# Side-chain substitutions in a nanobody against a Vibrio adhesin

Target, a Vibrio adhesin: MLFYREVTMKYALLVTALIGFPALSSTTLTISCAEYGSDRYTYGATVTDTLLTYNENHNGNVTKGTSKVISIEQKPNYLRFITEEKGYNSVSKNVYELKDKVLTMNTVSTQGGEVIFSGGGQMSNACVVF

Starting nanobody, numbered sequentially along the chain: QVQLQESGGGLVQAGGSLRLSCTTSGFTLSSYTLSWFRQAPGEEREFVGAIFGKKGYTDYADSVKGRFTISRDNAKNTFYLQMNSLKTEDTAVYYCAASRRPFADTSDPDRYAYWGQGTQVTVSS

Modelled complex:
């Protein structure tokens, strides 16, 4: 979503005082990971307060998808967000955390309320956020 | 290097049974989400079912629930599709697939990075 900022108001003091524009604030972050060598890995994603979209390539084997973002927290040199995915008979919550170029993802999946998978770890140590 | 290869396809009469195998190399089965898809001529690739997690939890498409069973043998690096009560509608090329990451939407083929070459299953009436 485009973010509108209040600008210099010398032109229209009355208009400035009457501007009822909602402050539209959206944050779109781009995550980029790239590891080169005999085992090549790339991960590209955009993250908003509602949506993760990603493309992952491991030695030419591509996966891609979207996930609903239910939580996002950003601090200097730190990003954490949680996605939720619904499958055929299961729901997964994925916690992504990026700090000091290291991106990790940890997943809890449930089926009928029972935890059926819990695990994860480092995706890459060569990541940046824009 | 991750590799998958299907075997066990063939011709079978309606009401019969067939067991497909997917032999894998280059990874530990219990660390991956493993699935079967199928594709009939002129149709889109269709999810059949998946097995995942250390306990081997499964998901199945509604069209195969109660008739098909996915299992795996971690010691043999092989997972299976047991197909019972086969119908002519089950005629398709069957593919095994694997994903290195867990995810809830096991039915989405875009989530799978590794695929076998496929094996034909033909169910005659």
């Amino acid at each position: 979503m485009l973010f509108y900022r209040e600008v210099t108001m010398k032109y229209a003091l009355l208009v400035t005082a009457l501007i009822g524009f909602p402050a539209l604030s959206s944050t779109t972050l781009t995550i980029s990971c790239a590891e080169y060598g005999s085992d090549r890995y790339t991960y590209g994603a955009t993250v908003t307060d509602t949506l993760l979209t990603y493309n992952e390539n491991h030695n030419g084997n591509v996966t891609k998808g979207t996930s609903k973002v239910i939580s996002i927290e950003q601090k200097p040199n730190y990003l954490r967000f949680i996605t939720e995915e619904k499958g055929y008979n299961s729901v997964s919550k994925n916690v992504y955390e990026l700090k000091d170029k290291v991106l990790t993802m940890n997943t809890v999946s449930t089926q009928g309320g029972e935890v059926i998978f819990s695990g994860g770890g480092q995706m890459s140590n060569a990541c940046v956020v824009f | 290097q991750v590799q998958l290869q299907e075997s066990g396809g063939g011709l079978v009469q309606a009401g019969g049974s067939l067991r497909l195998s997917c032999t894998t190399s280059g990874f530990t089965l219990s660390s991956y989400t493993l699935s079967w898809f199928r594709q009939a001529p002129g149709e889109e690739r269709e999810f059949v079912g998946a097995i995942f997690g250390k306990k081997g939890y499964t998901d199945y498409a509604d069209s195969v629930k109660g008739r098909f069973t996915i299992s795996r043998d971690n010691a043999k690096n092989t997972f299976y599709l047991q197909m019972n009560s086969l119908k002519t509608e089950d005629t398709a090329v069957y593919y095994c697939a694997a994903s290195r990451r867990p995810f809830a939407d096991t039915s989405d083929p875009d989530r799978y990075a590794y695929w076998g070459q496929g094996t034909q299953v033909t169910v005659s009436s």

Every structure and every change in binding described here was predicted by computation, and none was measured.

## Round 1

The complex with the binder bearing Y57->N + Y114->K was predicted to be looser than with the starting design, which stayed the reference. Binder Y57 in CDR2 had rested against target I116, and binder Y114 in CDR3 against target N61. The variant could not be placed reliably, so its contacts were unknown. Trading broad aromatic rings for a small amide and a flexible charged chain plausibly cost packing surface, though neither substitution was tested alone.

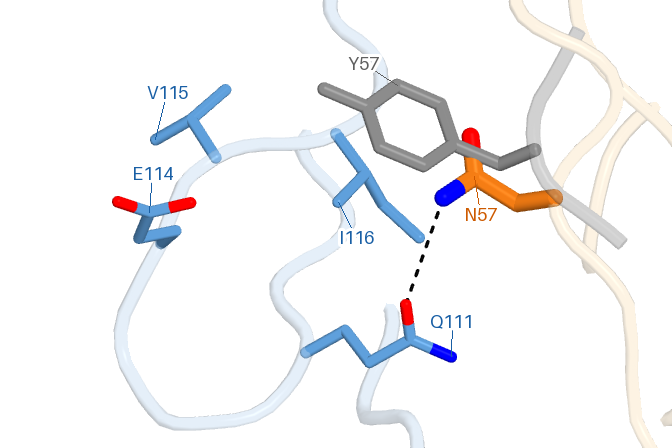
Y57->N near target Q111, E114, V115 and I116, with the old side chain gray, the new one orange and target residues blue. The close-ups each come from a single predicted structure, whose polar contacts are dashed; the discussion ignores those that don't recur across predictions.

## Round 2

Introduced into CDR3, R111->I compromised the predicted affinity. The arginine had formed a salt bridge with target E85 and hydrogen bonds to target Y54 and the T66 backbone. No dependable binding geometry emerged for the variant, but isoleucine has neither a charge nor side-chain hydrogen-bond donors. I inferred that this polar patch needed arginine's reach and its guanidinium group.

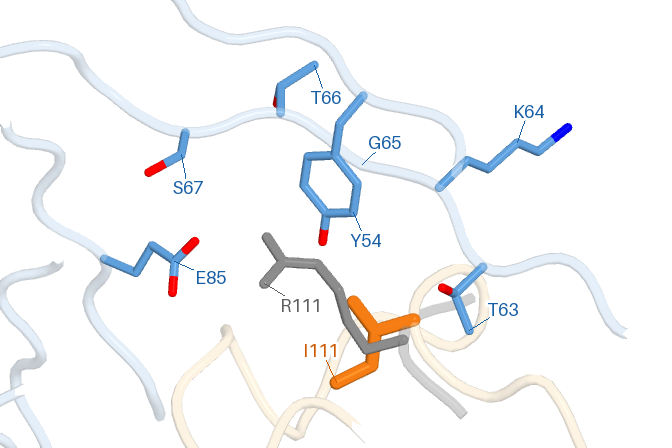
R111->I beside target Y54, T66 and E85.

## Round 3

I'd call A104->I neutral for predicted binding, and it was not kept. This CDR3 alanine had nestled against target E85, V91 and S92, with its backbone hydrogen-bonded to E85 and S92. Isoleucine only grazed target Y54 and E85, so the extra bulk bought no extra packing. The thinner contacts did not explain why predicted binding held up.

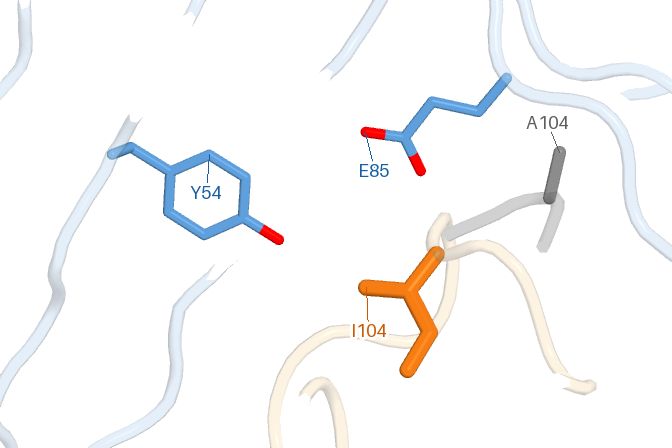
A104->I near target Y54 and E85, with the old binder laid onto the new pose.

## Round 4

With T58->N + R101->E + D110->N, the modelled complex was likely looser than the reference. In CDR2, the binder T58 backbone had hydrogen-bonded to target Q111. In CDR3, R101 had salt-bridged target E56, hydrogen-bonded to Y41 and touched M123, while binder D110 had paired backbones with target K64.

The new arrangement was uncertain. A carboxylate facing target E56 could well have been repelled, but the other substitutions may have contributed too.

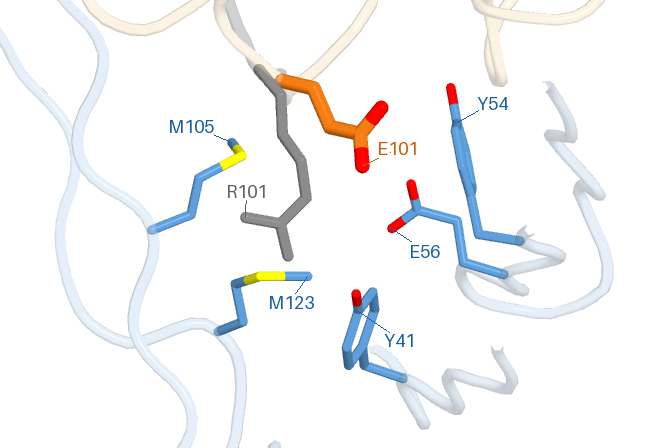
R101->E among target Y41, E56 and M123.

## Round 5

On its own, D110->G conserved the predicted affinity, and the reference stayed as it was. The aspartate had leaned on target K64 and shared a backbone-to-backbone hydrogen bond with it. Such a bond needs no side chain, which could explain the tolerance, although the variant's placement was too uncertain to confirm that it survived.

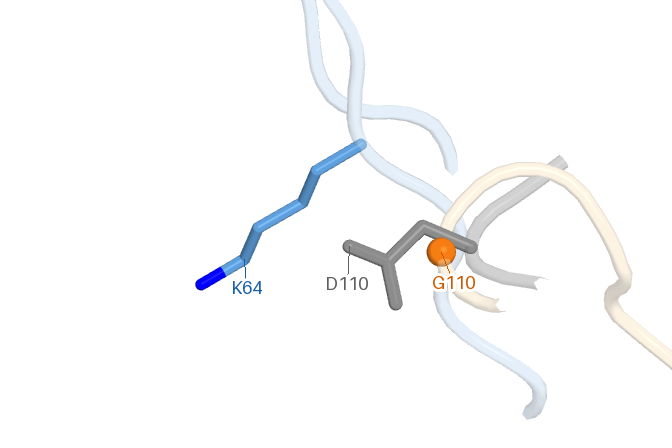
D110->G next to target K64.

## Round 6

I'd call A113->D + Y114->D a loser for predicted binding. Both original CDR3 residues had lain against target N61, and the variant gave no trustworthy structure. Adjacent carboxylates are costly to strip of water and offer little nonpolar surface, so they may have suited this packing contact poorly.

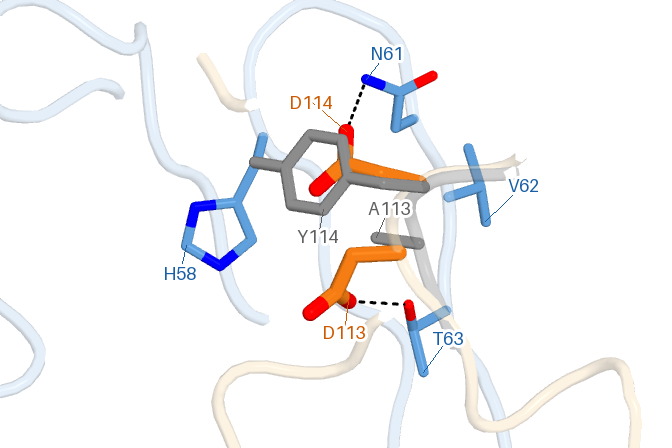
A113->D + Y114->D near target H58, N61, V62 and T63.

## Round 7

The binder bearing R101->K + R111->Y was expected to form a looser complex than the reference. The two arginines had paired with target E56 and E85, respectively, and donated hydrogen bonds nearby. Where their replacements sat was unresolved. Lysine keeps the charge but lacks arginine's planar array of donors, while tyrosine gives up the charge altogether, so either could have been responsible.

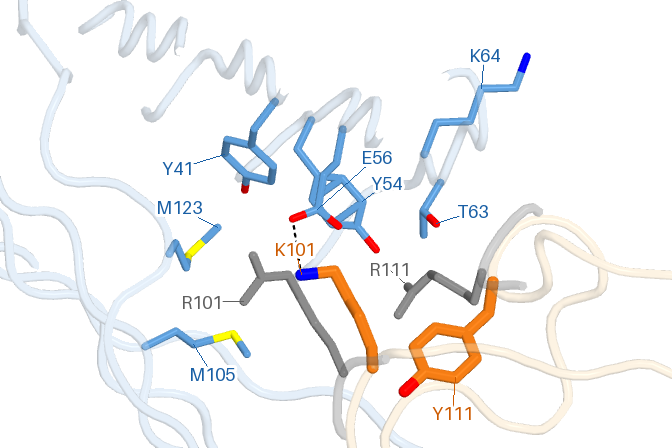
R101->K + R111->Y with target Y41, Y54, E56 and K64.

## Round 8

Introduced together into CDR3, R101->Y + P102->I + A113->H lowered the computed affinity. Binder R101 had held the salt bridge to target E56, binder P102 had met target F117, and binder A113 had met target N61. Without a reliable model of the new complex, I could only suspect the missing charge or the loss of proline's restraint on the loop.

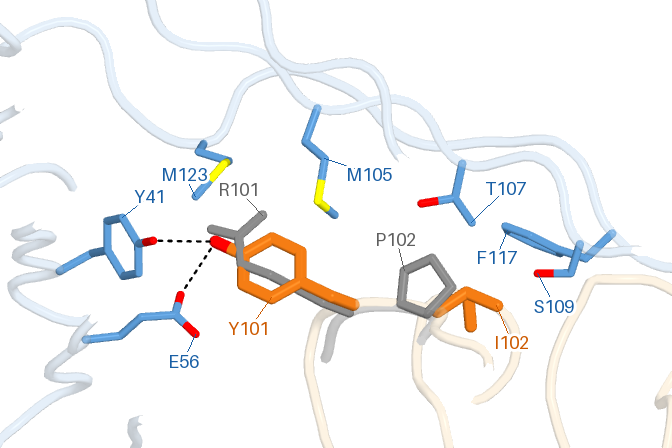
R101->Y + P102->I near target Y41, E56, F117 and M123.

## Round 9

I'd call D105->P a winner for predicted binding, and it became the reference. The CDR3 aspartate had only brushed target E85, K86 and G87, and proline made similarly light contact with target S90 and S92. Elsewhere, binder D59 exchanged its hydrogen bond to target Q111 for bonds to target N89 and the Y88 backbone. Binder R101 lost its packing against target E56, and binder A104 its backbone bond to target E85.

Proline's own contacts hardly explained the gain. It may have stiffened the loop in a useful shape, or helped by removing a negative charge near target E85.

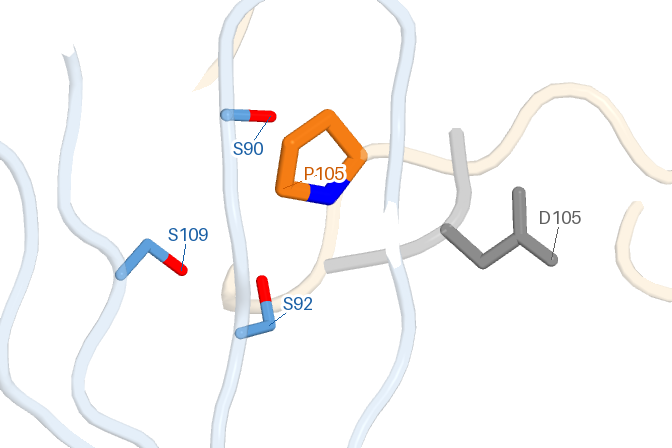
D105->P near target S90, S92 and S109, with the old binder laid onto the new pose.

## Round 10

The complex carrying F103->L + R111->N was predicted to be looser than the new reference. Binder F103 in CDR3 had covered target M105 and T107, while binder R111 had engaged target Y54, T66, S67 and E85. The variant's position was unclear. Asparagine is short and neutral, so a missing salt bridge would fit round 2, although leucine's smaller surface may also have mattered.

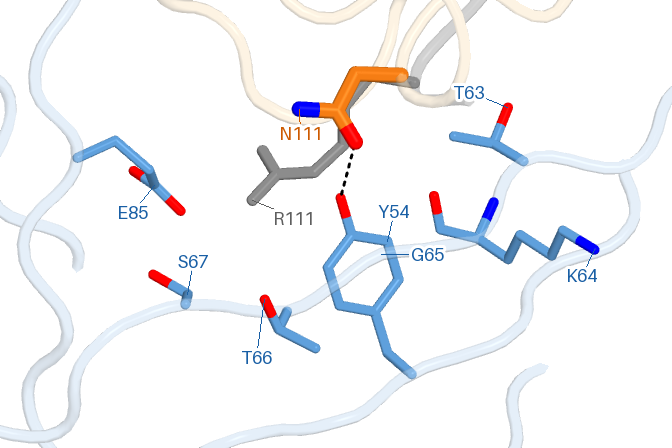
R111->N beside target Y54, T66, S67 and E85.

## Round 11

Introduced into the P105 background, D110->G again conserved the predicted affinity and was not carried forward. Glycine kept the backbone hydrogen bond with target K64 but gave up the packing against it. Binder R101 also lost its contacts with target Y41 and M123. This supported the idea that the side chain at binder position 110 was dispensable.

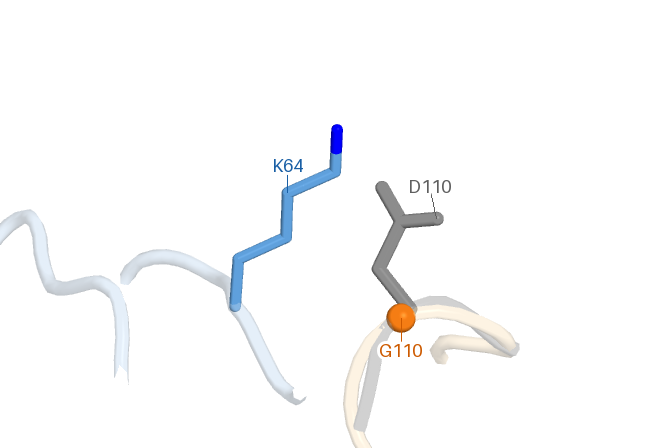
D110->G alongside target K64.

## Round 12

I'd call R101->G + D110->G + A113->Q a heavy loser for predicted binding. Binder R101 had reached target Y41, E56 and M123, while the other two positions had contacted target K64 and N61, respectively. No credible pose was available for comparison. Since D110->G alone had been neutral, suspicion fell on the missing arginine, the larger residue at 113, or a loop made too flexible by two new glycines.

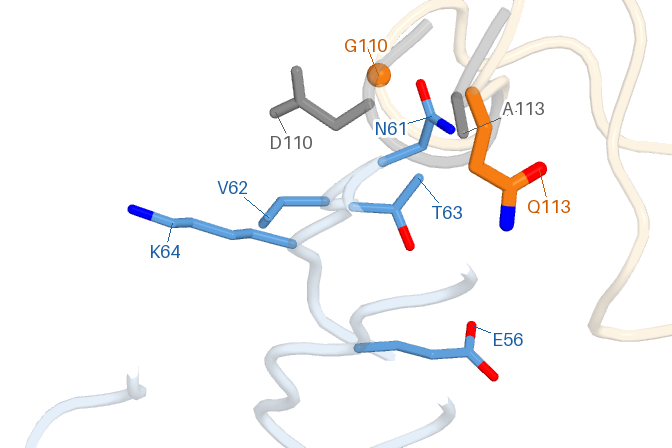
D110->G + A113->Q near target E56, N61 and K64.

## Round 13

With Y57->W, the modelled complex was likely far looser than the reference. The CDR2 tyrosine had packed against target I116 and hydrogen-bonded to its backbone. The tryptophan variant could not be positioned with confidence. Its side chain is wider and lacks the hydroxyl, so my reading was that it fitted this spot poorly despite being hydrophobic.

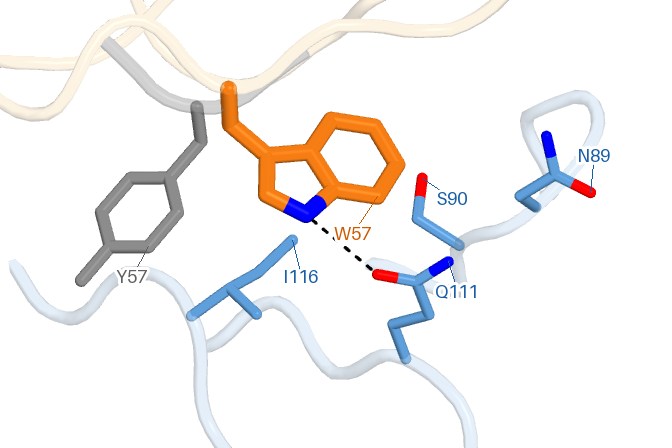
Y57->W near target N89, S90, Q111 and I116.

## Round 14

Together, Y57->K + T58->I + R101->T severely compromised the predicted affinity. Binder Y57 and T58 had contacted target I116 and Q111, and binder R101 had salt-bridged target E56. The new contacts could not be established. A charge beside the nonpolar I116 and a short, neutral threonine facing E56 were both plausible liabilities, but their effects could not be separated.

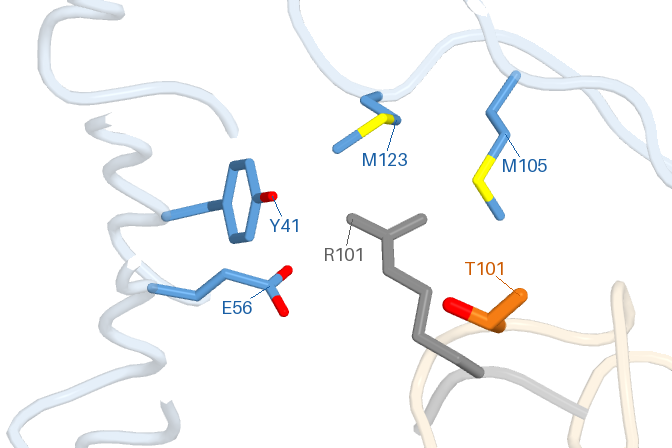
R101->T among target Y41, E56, M105 and M123.

## Round 15

I'd call L29->S + S31->D + S107->Y a winner for predicted binding, and all three joined P105 in the reference. The two CDR1 positions made no persistent target contact before or after. In CDR3, S107 had only skimmed target Y88, whereas tyrosine lay against both G87 and Y88.

Binder R100 lost its packing against target H58, and binder R101 its hydrogen bond to target Y41. An aromatic ring covering the target's loop was the most visible explanation for the gain, though it was never isolated.

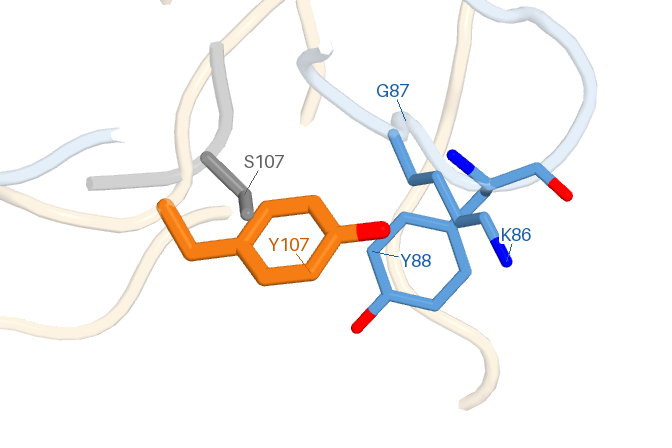
S107->Y beside target K86, G87 and Y88.

## Round 16

The complex with the binder bearing Y57->V + P102->Y was predicted to be far tighter, and this variant became the reference. Valine preserved the contact with target I116, so that contact did not require a ring. Binder P102 had touched target F117, whereas Y102 packed against target S109 and I116 and hydrogen-bonded to target S90.

Binder R100 regained target H58, R101 gained a hydrogen bond to target Y54, and A104 picked up target K86. Binder D59 lost its bonds to the target Y88 and N89 backbones, and binder D62 its contact with Y88. Tyrosine's ring and hydroxyl seemed well matched to a mixed nonpolar and polar patch. The smaller valine may have made room for it around target I116, so the credit belonged to the pair.

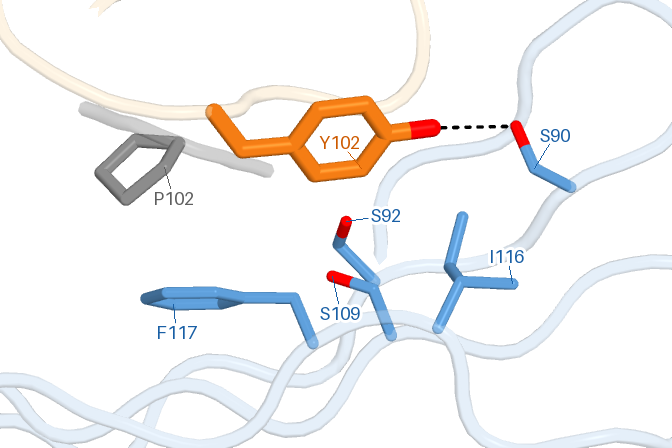
P102->Y among target S90, S109, I116 and F117.

## Round 17

Introduced into that reference, R100->S + Y102->R + Y107->F sharply reduced the predicted affinity. Binder R100 in CDR3 had salt-bridged target D39 and packed against H58, but serine scarcely reached target E56 and H58. Binder R102 left the tyrosine's patch for a salt bridge with target E56 and contact with M105. Binder F107 still met target Y88, but without the G87 packing or tyrosine's hydrogen bond to the target K86 backbone.

The binder shifted, and its R101 lost target Y54 and M105. The new salt bridge apparently could not repay these combined losses.

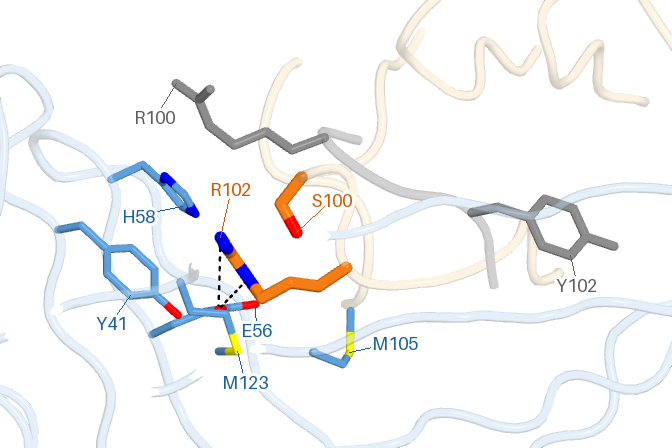
R100->S + Y102->R near target E56, H58 and M105, with the old binder laid onto the new pose.

## Round 18

I'd call F52->W + Y107->M + A113->H a big loser for predicted binding. In CDR2, W52 added target I116 to the existing F117 contact. Binder H113 traded target N61 for hydrogen bonds to target E56 and T63 and packing against H58 and T63. Binder M107 retained target Y88 but lost G87 and the K86 backbone bond.

The binder moved, and although its D59 gained hydrogen bonds, those from R101 to target Y54 and from Y102 to target S90 disappeared. The added contacts may have come at the price of pulling CDR3 out of its favorable seat.

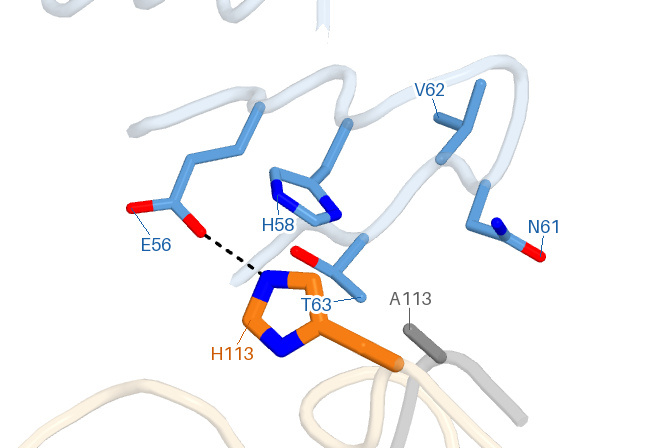
A113->H near target E56, H58, N61 and T63.

## The best design and what the predictions favored

The round 16 design was the best overall, with predicted binding far better than the start. It carried L29->S + S31->D + Y57->V + P102->Y + D105->P + S107->Y.

Final sequence: QVQLQESGGGLVQAGGSLRLSCTTSGFTSSDYTLSWFRQAPGEEREFVGAIFGKKGVTDYADSVKGRFTISRDNAKNTFYLQMNSLKTEDTAVYYCAASRRYFAPTYDPDRYAYWGQGTQVTVSS

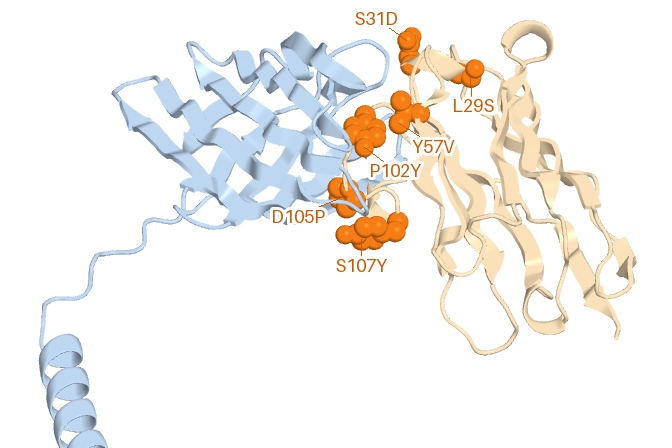
The whole final complex, with the target pale blue, the binder pale orange and side chains that differ from the start as orange spheres.

The predictions favored an interface carried by CDR3, with arginines facing the target's acidic and polar groups. Binder R111 paired with target E85, R100 paired with target D39, and R101 met target Y54 and M105. The case for R111 was the most direct, since R100 and R101 were only replaced alongside other residues.

They also favored proline at binder position 105 and, within their successful combinations, tyrosines that could both pack and hydrogen-bond: Y102 at target S90, S109 and I116, and Y107 along target K86 to Y88. Compact V57 accompanied Y102 against target I116. Binder F47 and D59 against target Y88, F52 against target F117, and A113 and Y114 against target N61 supplied further packing. Binder position 104 tolerated isoleucine and 110 tolerated glycine, without benefit.

The things to avoid, by these predictions, were removing the CDR3 arginines and putting tryptophan at 57. With less certainty, so were polar replacements at 57, charges at 114, larger residues at 113, and giving up the tyrosines at 102 and 107 for new contacts that shifted the binder.